# Reading an interface: a nanobody against a BolA-family protein

Our target today is a BolA family transcriptional regulator from an unclassified member of the Pelagibacteraceae; the chain shown may be one domain of it. The binder is a nanobody, a single antibody domain that reaches its target mainly through three loops, CDR1, CDR2 and CDR3. Structures and outcomes alike are computed, not measured: the effect of each sequence change is inferred from how a structure prediction model rates the interface.

Target: MINCMNLEKIKNLLINISQFEIIKIIDNSSSHASHKGVQGLLNNLTHVEIHVKNPNNLNRLDIHRQIYNNLNSEIELGLHSIEIKILKN

Starting nanobody: QVQLQESGGGLVQPGGSLRLSCAASGRTFNIIMMSWFRQAPGKEREFVAVALGYSSTTFYADSVQGRFTVSRDDAKNTVYLQMNSLKPEDTAVYYCAIEKLTGDSSSIRYWGQGTQVTVSS

Here is the predicted structure of the unmutated complex.
């Protein structure tokens, strides 16, 4: 399934993050497909939501920075919405 | 590679308001953060506010929370800082900064020249 490939791709890009915990990855691209930038490709990754836990109390900007840095290749391919929710421990 | 131009600083009485602007030009793709910092005489530069590049999320230093609002206009590559209820402690040079992804999974920060804000009777 193309959406499963998108989720696995994001998971693999974030696999080496060790300072905080990735809990959940949600591909929201299809819920925003009626916006602009979609050209009929079902596997276009444009919107992702990532839930994390921060047991080591990292600065929240560092969490955002690390996720953005690891997702750079997808950002260059069209990913432009990255919502990060820092869950309560 | 990126140039930042700040404006909107000046002299204002306590309790007053100012709006700072910072326009980014040049290679402005992949901006992940647009931030404001400030530096008072004899002190280190400190974080004030940030608008994130891939969401509507903003963060503020505790000392300005509820008084300052950061916003962006993506069409103009411009970040704003609305400063309300100004106090003498807010007197500083205010710097715009942007942080941009590089091609090697890291980022680099660019700084503006700064704009003076003076809160004094």
């Amino acid at each position: 399934m193309i959406n499963c490939m998108n989720l696995e791709k994001i998971k693999n890009l974030l696999i080496n993050i060790s300072q905080f915990e990735i809990i959940k990855i949600i591909d929201n691209s299809s819920s925003h497909a009626s916006h602009k930038g979609v050209q009929g490709l079902l596997n276009n990754l444009t919107h992702v939501e990532i839930h994390v836990k921060n047991p080591n109390n990292l600065n929240r900007l560092d969490i955002h920075r690390q996720i953005y840095n690891n997702l750079n290749s997808e950002i260059e391919l069209g990913l432009h919405s990255i919502e990060i929710k820092i869950l309560k421990n | 590679q990126v140039q930042l131009q700040e404006s909107g600083g000046g002299l204002v009485q306590p309790g007053g308001s100012l709006r700072l602007s910072c326009a980014a030009s040049g290679r402005t793709f992949n901006i992940i953060m647009m931030s404001w910092f400030r530096q008072a005489p004899g002190k280190e530069r400190e974080f004030v506010a940030v608008a994130l590049g891939y969401s509507s999320t903003t963060f503020y230093a505790d000392s300005v929370q509820g008084r300052f609002t950061v916003s962006r206009d993506d069409a103009k590559n411009t970040v704003y800082l609305q400063m309300n209820s100004l106090k003498p402690e807010d007197t500083a040079v205010y710097y715009c900064a942007i942080e941009k992804l590089t091609g090697d999974s890291s980022s680099i920060r660019y700084w503006g020249q700064g704009t003076q804000v003076t809160v004094s009777s």

Residues are counted straight along each chain, not by an antibody numbering scheme.

The modelled site is mostly helix. Arg60, Leu61, His64, Arg65, Tyr68, Asn69, Asn72 and Ile75 of the target line it, with His80 in a loop and Ile82 on a strand beside it. It is a mixed surface: greasy patches, a positive charge at Arg65, and polar asparagines.

In the starting design, CDR1 offers Ile32 against Tyr68, and Met33 against Leu61 and Arg65. CDR2 brings Val50, Leu52, Tyr54 and Phe59. CDR3 brings Glu99, which pairs with Arg65, plus Leu101 and Thr102 near Asn72. Each candidate below changes the running best, which at first is this starting design.

## 1. Tyr54→Leu / Thr57→Ile

The predicted affinity of the Tyr54→Leu / Thr57→Ile variant for the target decreases. The running best stays as it is.

Both substitutions sit in CDR2. Tyr54 lies against the target's Tyr68, Ile75, His80 and Ile82, and its backbone hydrogen-bonds with that of Ile82. Leu54 keeps all of this. Residue 57 only grazes the target, before and after. Elsewhere, Glu99 loses its packing against Arg65, which may contribute, but the contacts at the changed positions don't explain the drop.

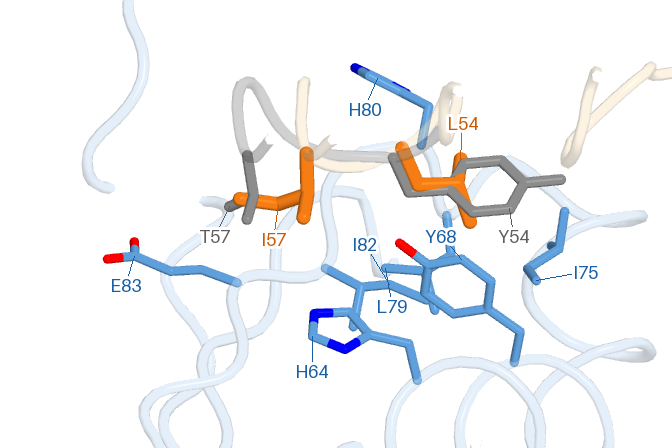
Close-up of Tyr54→Leu / Thr57→Ile, old side chains gray and new ones orange, with target residues including Tyr68, Ile75, His80 and Ile82 in blue. These views use one predicted model apiece and draw its polar contacts as dashes; the discussion ignores those that don't recur across predictions.

## 2. Met33→Phe / Phe59→Trp

By the model's reckoning, the Met33→Phe / Phe59→Trp variant is a stronger binder than the running best. Both substitutions are carried forward.

Met33, in CDR1, touches the target's Leu61 and Arg65. Phe33 covers those and adds His64 and Tyr68. In CDR2, Trp59 rests on Arg60, Leu61 and His64, just as Phe59 did. A likely reason is that larger aromatic side chains suit this partly greasy, partly aromatic stretch of helix, though the pair can't be split here.

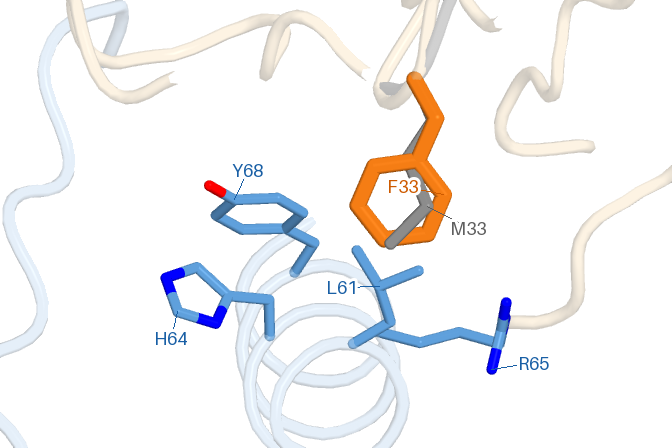
Close-up of Met33→Phe with target residues Leu61, His64, Arg65 and Tyr68.

## 3. Asn30→Arg / Lys100→Arg / Ser106→Gly / Ile108→Tyr

Asn30→Arg / Lys100→Arg / Ser106→Gly / Ile108→Tyr is expected to strengthen the complex with the target. All four substitutions are carried forward.

In CDR1, Asn30 makes only passing contact with the target, while Arg30 forms a salt bridge with Glu76. In CDR3, Gly106 makes a backbone hydrogen bond to Asn69. Residues 100 and 108 have no steady target contact in either version. The new pairing of opposite charges is a plausible source of the gain, but four changes arrive together and none can claim it alone.

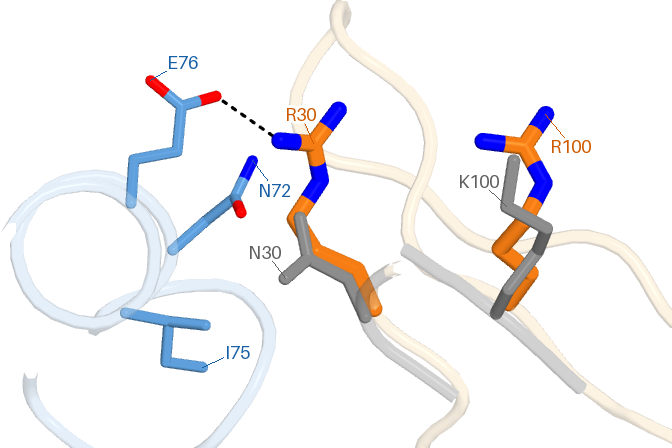
Close-up of Asn30→Arg and Lys100→Arg with target residues Asn72, Ile75 and Glu76.

## 4. Phe33→Tyr / Tyr54→Asp

With Phe33→Tyr / Tyr54→Asp, predicted binding comes out far weaker than for the running best, which stands.

Phe33 had been lying on the target's Leu61, His64, Arg65 and Tyr68, and Tyr54 on Tyr68, Ile75, His80 and Ile82. The model can't place this candidate reliably, so there are no new contacts to read. One inference is that a small, negatively charged Asp54 is a poor replacement for an aromatic ring beside two isoleucines. What Tyr33 does by itself stays open.

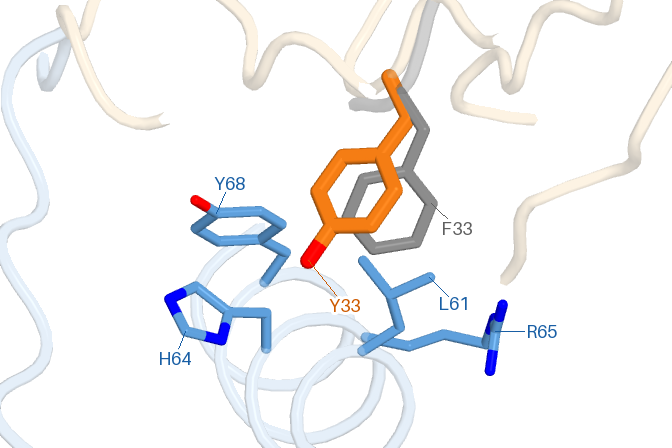
Close-up of Phe33→Tyr, the variant laid onto the earlier design's pose, with target residues Leu61, His64, Arg65 and Tyr68.

## 5. Tyr54→Lys / Gly106→Asp

As a result of Tyr54→Lys / Gly106→Asp, a large share of the predicted affinity toward the target is lost. The running best is unchanged.

Lys54 keeps only a glancing contact with His80; Tyr68, Ile75 and Ile82 are all given up. In CDR3, Asp106 gains a salt bridge with Arg65 and keeps the backbone hydrogen bond to Asn69. That new charge pair evidently doesn't rescue the candidate. Probably a charged lysine can't replace tyrosine's broad contact with a largely greasy pocket.

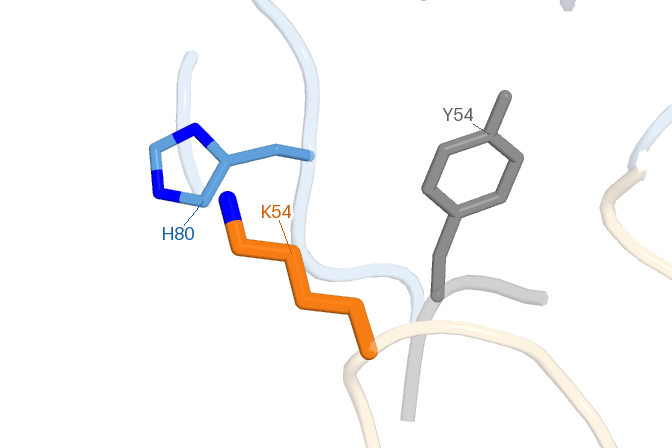
Close-up of Tyr54→Lys, the old binder laid onto the new pose, with target residue His80.

## 6. Leu52→Asn / Tyr54→Met

Flag on Leu52→Asn / Tyr54→Met: a possible no-op for affinity, as predicted. The running best is kept.

Leu52 sits against His64; Asn52 instead hydrogen-bonds to Tyr68. Met54 holds the same four target neighbors as Tyr54, but the backbone pairing with Ile82 is gone. Leu101 meanwhile gains a backbone hydrogen bond to Asn72, and Phe37 and Phe47 touch Leu61. The level result may reflect losses and gains that offset one another. It also suggests that an uncharged, flexible side chain can fill the space at 54.

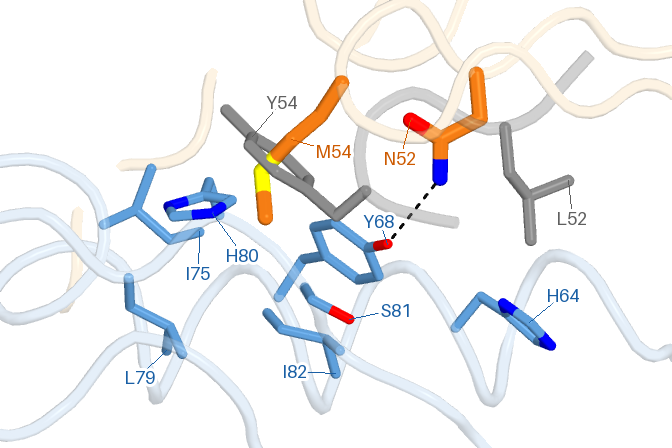
Close-up of Tyr54→Met and Leu52→Asn with target residues including His64, Tyr68, Ile75, His80 and Ile82.

## 7. Tyr54→Arg / Ser55→Gly

The predicted affinity of the Tyr54→Arg / Ser55→Gly variant for the target decreases sharply. The running best remains.

Tyr54 has its usual four neighbors and the backbone pairing with Ile82, while Ser55 just brushes Ile82 and Glu83. The model gives no trustworthy placement for the new pair, so their contacts can't be compared. As with lysine, the likely problem is a positive charge where the target offers mainly greasy and aromatic surface.

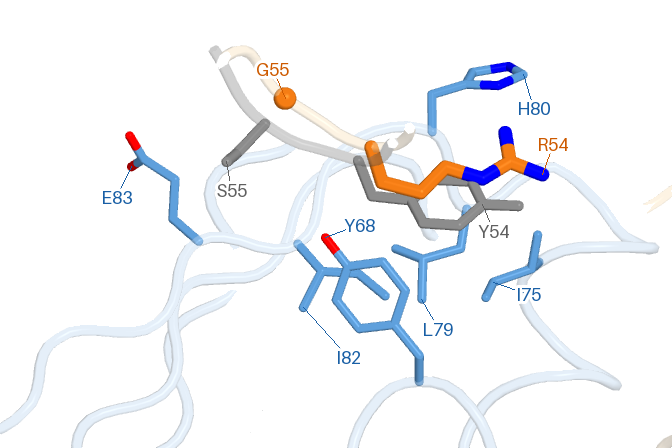
Close-up of Tyr54→Arg / Ser55→Gly with target residues including Tyr68, Ile75, His80 and Ile82.

## 8. Trp59→Phe / Glu99→Phe

By the model's reckoning, the Trp59→Phe / Glu99→Phe variant is a far weaker binder than the running best, which carries on.

Trp59 rests on Arg60, Leu61 and His64. Glu99, in CDR3, forms a salt bridge with the target's Arg65. The candidate has no dependable modelled pose, so the reason must come from what is removed: phenylalanine has no charge to answer Arg65. That is probably costly, though the change at 59 may share the blame.

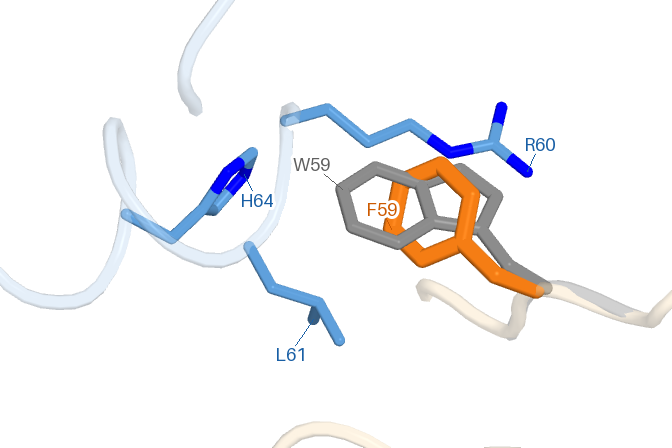
Close-up of Trp59→Phe, the variant laid onto the earlier design's pose, with target residues Arg60, Leu61 and His64.

## 9. Tyr54→Trp / Leu101→Ile

Tyr54→Trp / Leu101→Ile is expected to weaken the complex with the target severely. Neither substitution is kept.

On paper little changes. Trp54 keeps every contact of Tyr54, including the backbone pairing with Ile82. Ile101 still meets Tyr68, Asn69 and Asn72, and Gly53 even gains a backbone hydrogen bond to Tyr68. The contacts do not explain the fall, and the two substitutions can't be told apart.

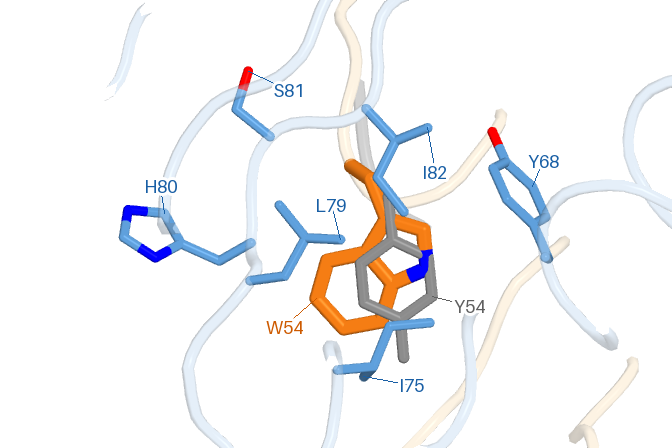
Close-up of Tyr54→Trp with target residues including Tyr68, Ile75, His80 and Ile82.

## 10. Ile32→His / Leu101→Phe

With Ile32→His / Leu101→Phe, predicted binding comes out far weaker than for the running best, which stays in place.

His32 still lies on the target's Tyr68, as Ile32 did. Phe101 keeps Tyr68 and Asn69 but trades Asn72 for Arg65. Gly53 again gains a backbone hydrogen bond to Tyr68, with no visible benefit. Histidine is more polar than isoleucine, which may hurt against Tyr68, but the contact changes look modest beside so large a drop.

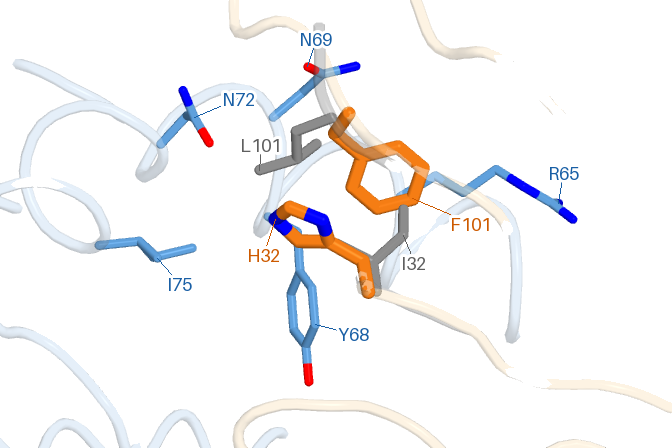
Close-up of Leu101→Phe and Ile32→His with target residues Arg65, Tyr68, Asn69, Asn72 and Ile75.

## 11. Phe33→Met / Trp59→Phe

As a result of Phe33→Met / Trp59→Phe, predicted affinity toward the target is lost. The running best keeps its two aromatics.

This candidate puts back the starting residues at both positions. Met33 retains Leu61 and Arg65 but gives up His64 and Tyr68, while Phe59 touches the same three residues as Trp59. The smaller reach of methionine at 33 is a reasonable explanation, and it agrees with the gain seen when the pair went the other way.

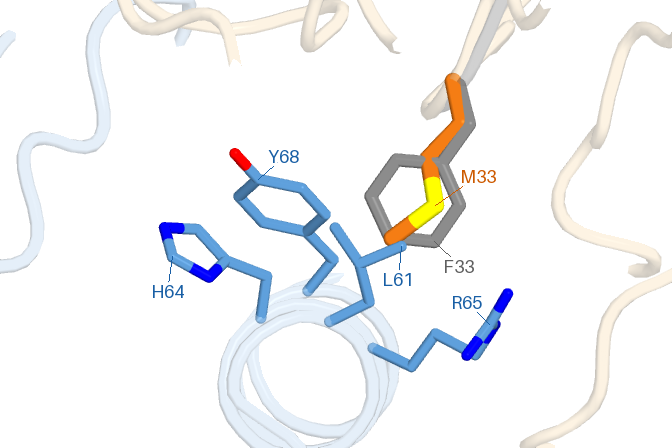
Close-up of Phe33→Met with target residues Leu61, His64, Arg65 and Tyr68.

## 12. Phe29→Asp / Gly103→Ser

Flag on Phe29→Asp / Gly103→Ser: a possible affinity gain, as predicted. Both substitutions are carried forward.

Residue 29, in CDR1, has no steady contact with the target in either form. Ser103, in CDR3, now lightly meets Asn72, where Gly103 met nothing. Against that, Gly106 loses its backbone hydrogen bond to Asn69. The contacts don't account for the improvement, so any credit belongs to the pair.

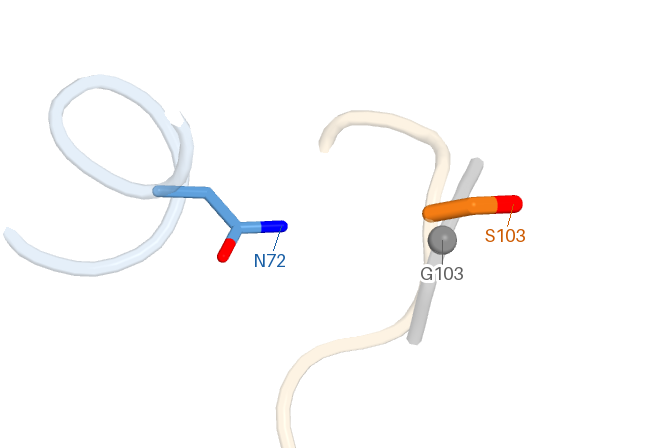
Close-up of Gly103→Ser with target residue Asn72.

## 13. Ser105→Ala / Gly106→Glu

The predicted affinity of the Ser105→Ala / Gly106→Glu variant for the target decreases. The running best is retained.

Both positions are in CDR3, near the target's Asn69. Ala105 shifts to a firmer contact with Asn72, and Glu106 touches Asn69 as lightly as Gly106 did. Nothing is visibly lost, so the contacts leave this result unexplained. At least, a bulkier, charged residue at 106 finds no partner here.

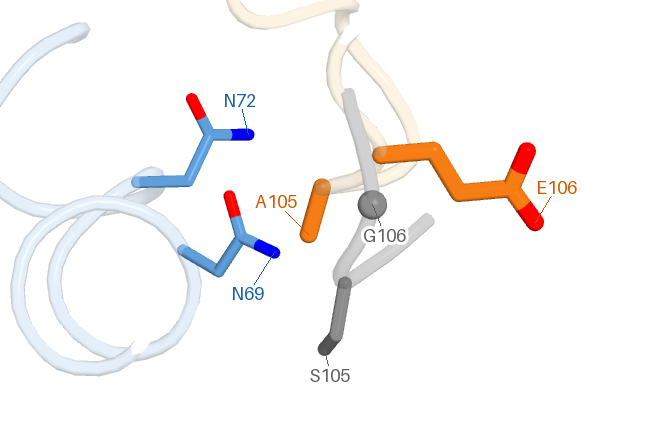
Close-up of Ser105→Ala / Gly106→Glu with target residues Asn69 and Asn72.

## 14. Val50→Pro / Leu52→Met / Tyr54→Ser / Ser55→Arg

By the model's reckoning, the Val50→Pro / Leu52→Met / Tyr54→Ser / Ser55→Arg variant is a far weaker binder than the running best, which stands.

Four substitutions land in CDR2 at once. Before them, Val50 touches Leu61, Leu52 touches His64, and Tyr54 covers its four neighbors. Afterward the model offers no reliable arrangement. Serine at 54 is small and polar, so the loss of tyrosine's bulk is a likely contributor, but the other three can't be cleared.

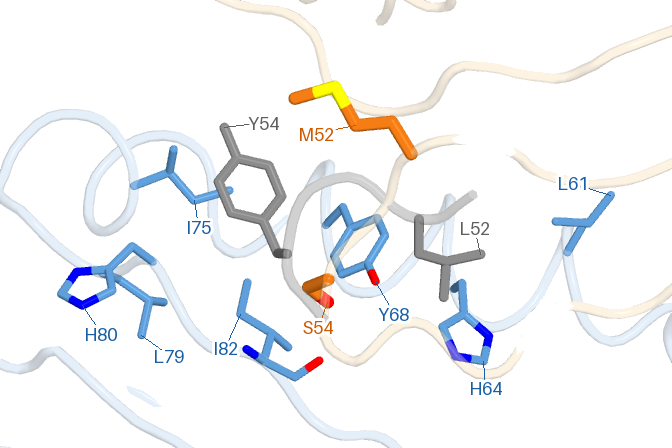
Close-up of Tyr54→Ser and Leu52→Met, the variant laid onto the earlier design's pose, with target residues including Leu61, His64, Tyr68, Ile75 and Ile82.

## 15. Ile32→Gly / Thr102→Val

Ile32→Gly / Thr102→Val is expected to weaken the complex with the target severely. The running best is unchanged.

Ile32 now lies on both Arg65 and Tyr68 of the target; Gly32, with no side chain to offer, only skims Tyr68. In CDR3, Val102 loses the backbone hydrogen bond to Asn72, and neighboring Leu101 lets go of Asn69. Lost greasy bulk at 32 probably matters, alongside the weakened hold of CDR3.

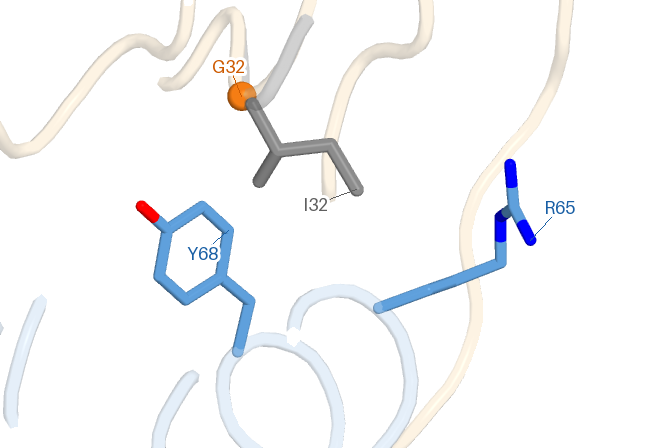
Close-up of Ile32→Gly with target residues Arg65 and Tyr68.

## 16. Leu52→Pro / Ser107→Tyr

With Leu52→Pro / Ser107→Tyr, predicted binding comes out far weaker than for the running best, which is kept.

Pro52 still meets His64, and Tyr107 settles on Arg65. Ser55 and Ser56 pick up hydrogen bonds to the target's Glu83. The one listed loss is Glu99's packing against Arg65. More contacts, then, but a much poorer prediction: the tally doesn't explain it.

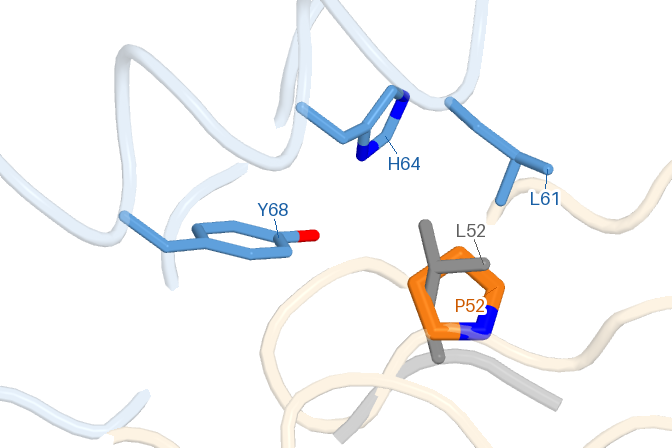
Close-up of Leu52→Pro with target residues Leu61, His64 and Tyr68.

## 17. Tyr54→Phe / Ser105→Tyr

As a result of Tyr54→Phe / Ser105→Tyr, predicted affinity toward the target is neither gained nor lost. The running best stays.

Phe54 keeps all four neighbors and the backbone pairing with Ile82. Tyr105 gains a hydrogen bond and packing with the target's Asn70, yet the prediction hardly moves. The two rings at 54 differ only by a hydroxyl group, so that group is probably not essential.

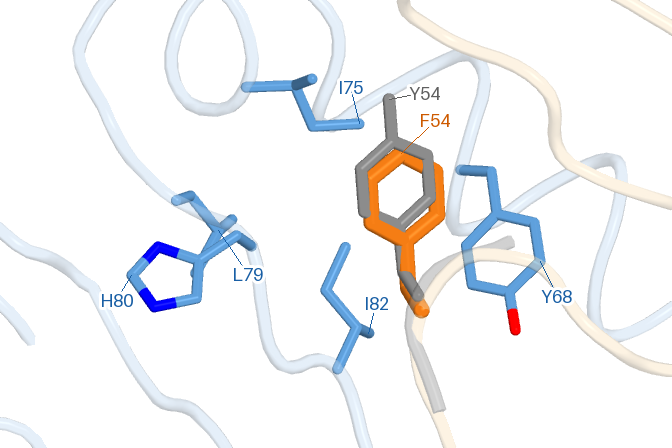
Close-up of Tyr54→Phe with target residues Tyr68, Ile75, Leu79, His80 and Ile82.

## 18. Leu52→Pro / Ser56→Thr / Trp59→Phe / Ser105→Gly

Flag on Leu52→Pro / Ser56→Thr / Trp59→Phe / Ser105→Gly: a possible affinity loss, as predicted. None of the four is kept.

Pro52 touches His64 and Tyr68, and Thr56 gains hydrogen bonds and packing with Glu83. Phe59 holds the same three residues as Trp59, while residue 105 still only brushes Asn69. Phe33, however, loses Tyr68, which may be part of the cost. New contacts at Glu83 again fail to bring a better prediction.

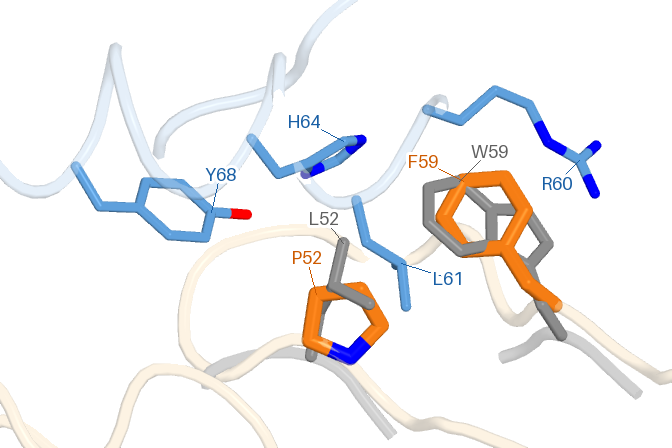
Close-up of Trp59→Phe and Leu52→Pro with target residues Arg60, Leu61, His64 and Tyr68.

## The overall best

The best design is the one reached with Phe29→Asp / Gly103→Ser, on top of the earlier gains at 30, 33, 59, 100, 106 and 108. It is predicted to bind far better than the start, with a confidently modelled interface. Whether it binds in reality is unknown.

Final nanobody: QVQLQESGGGLVQPGGSLRLSCAASGRTDRIIFMSWFRQAPGKEREFVAVALGYSSTTWYADSVQGRFTVSRDDAKNTVYLQMNSLKPEDTAVYYCAIERLTSDSGSYRYWGQGTQVTVSS

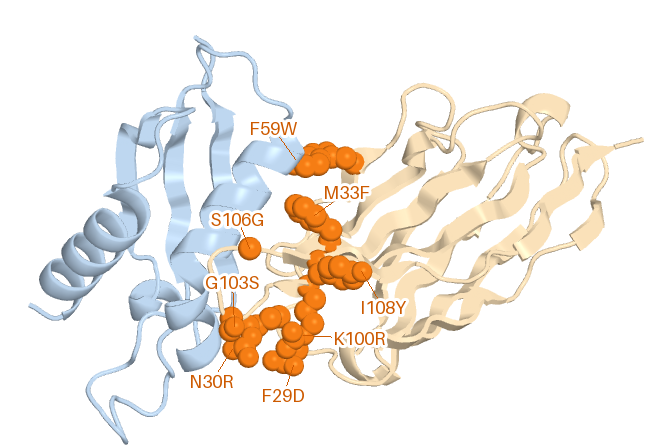
The whole final complex, target pale blue and binder pale orange, with the side chains that differ from the start shown as orange spheres.

## What this target wants from a binder

The predictions favor a greasy, aromatic center with charges placed at its edges. At binder position 54, facing Tyr68, Ile75, His80 and Ile82, they favor tyrosine or phenylalanine, and methionine may serve. Every candidate with Asp, Lys, Arg or Ser there fares far worse, although each carries other changes. Leucine and tryptophan also come with losses, despite keeping the contacts, so filling the space isn't the whole story.

Along the helix, Phe33 and Trp59 are favored together over methionine and phenylalanine, but their separate shares are unknown. Ile32 looks worth keeping as a greasy side chain against Tyr68, since both candidates that replace it fall far. Leu101 is best left alone for a similar reason, with the same doubt about its partners. Position 52 may tolerate asparagine, while both candidates with proline there lose.

For charge, the model favors Glu99 opposite Arg65 and Arg30 opposite Glu76. Binder Arg109 sits close to the target's Arg65, a like-charge neighbor that no candidate tests. At 106, glycine appears in the best design, and both acidic replacements come with losses. Thr102's backbone hydrogen bond to Asn72 also seems worth protecting.

Finally, be wary of counting contacts. Extra ones at Glu83 or Asn70 bring no predicted gain here, and some of the improvement comes with residues that hardly touch the target at all.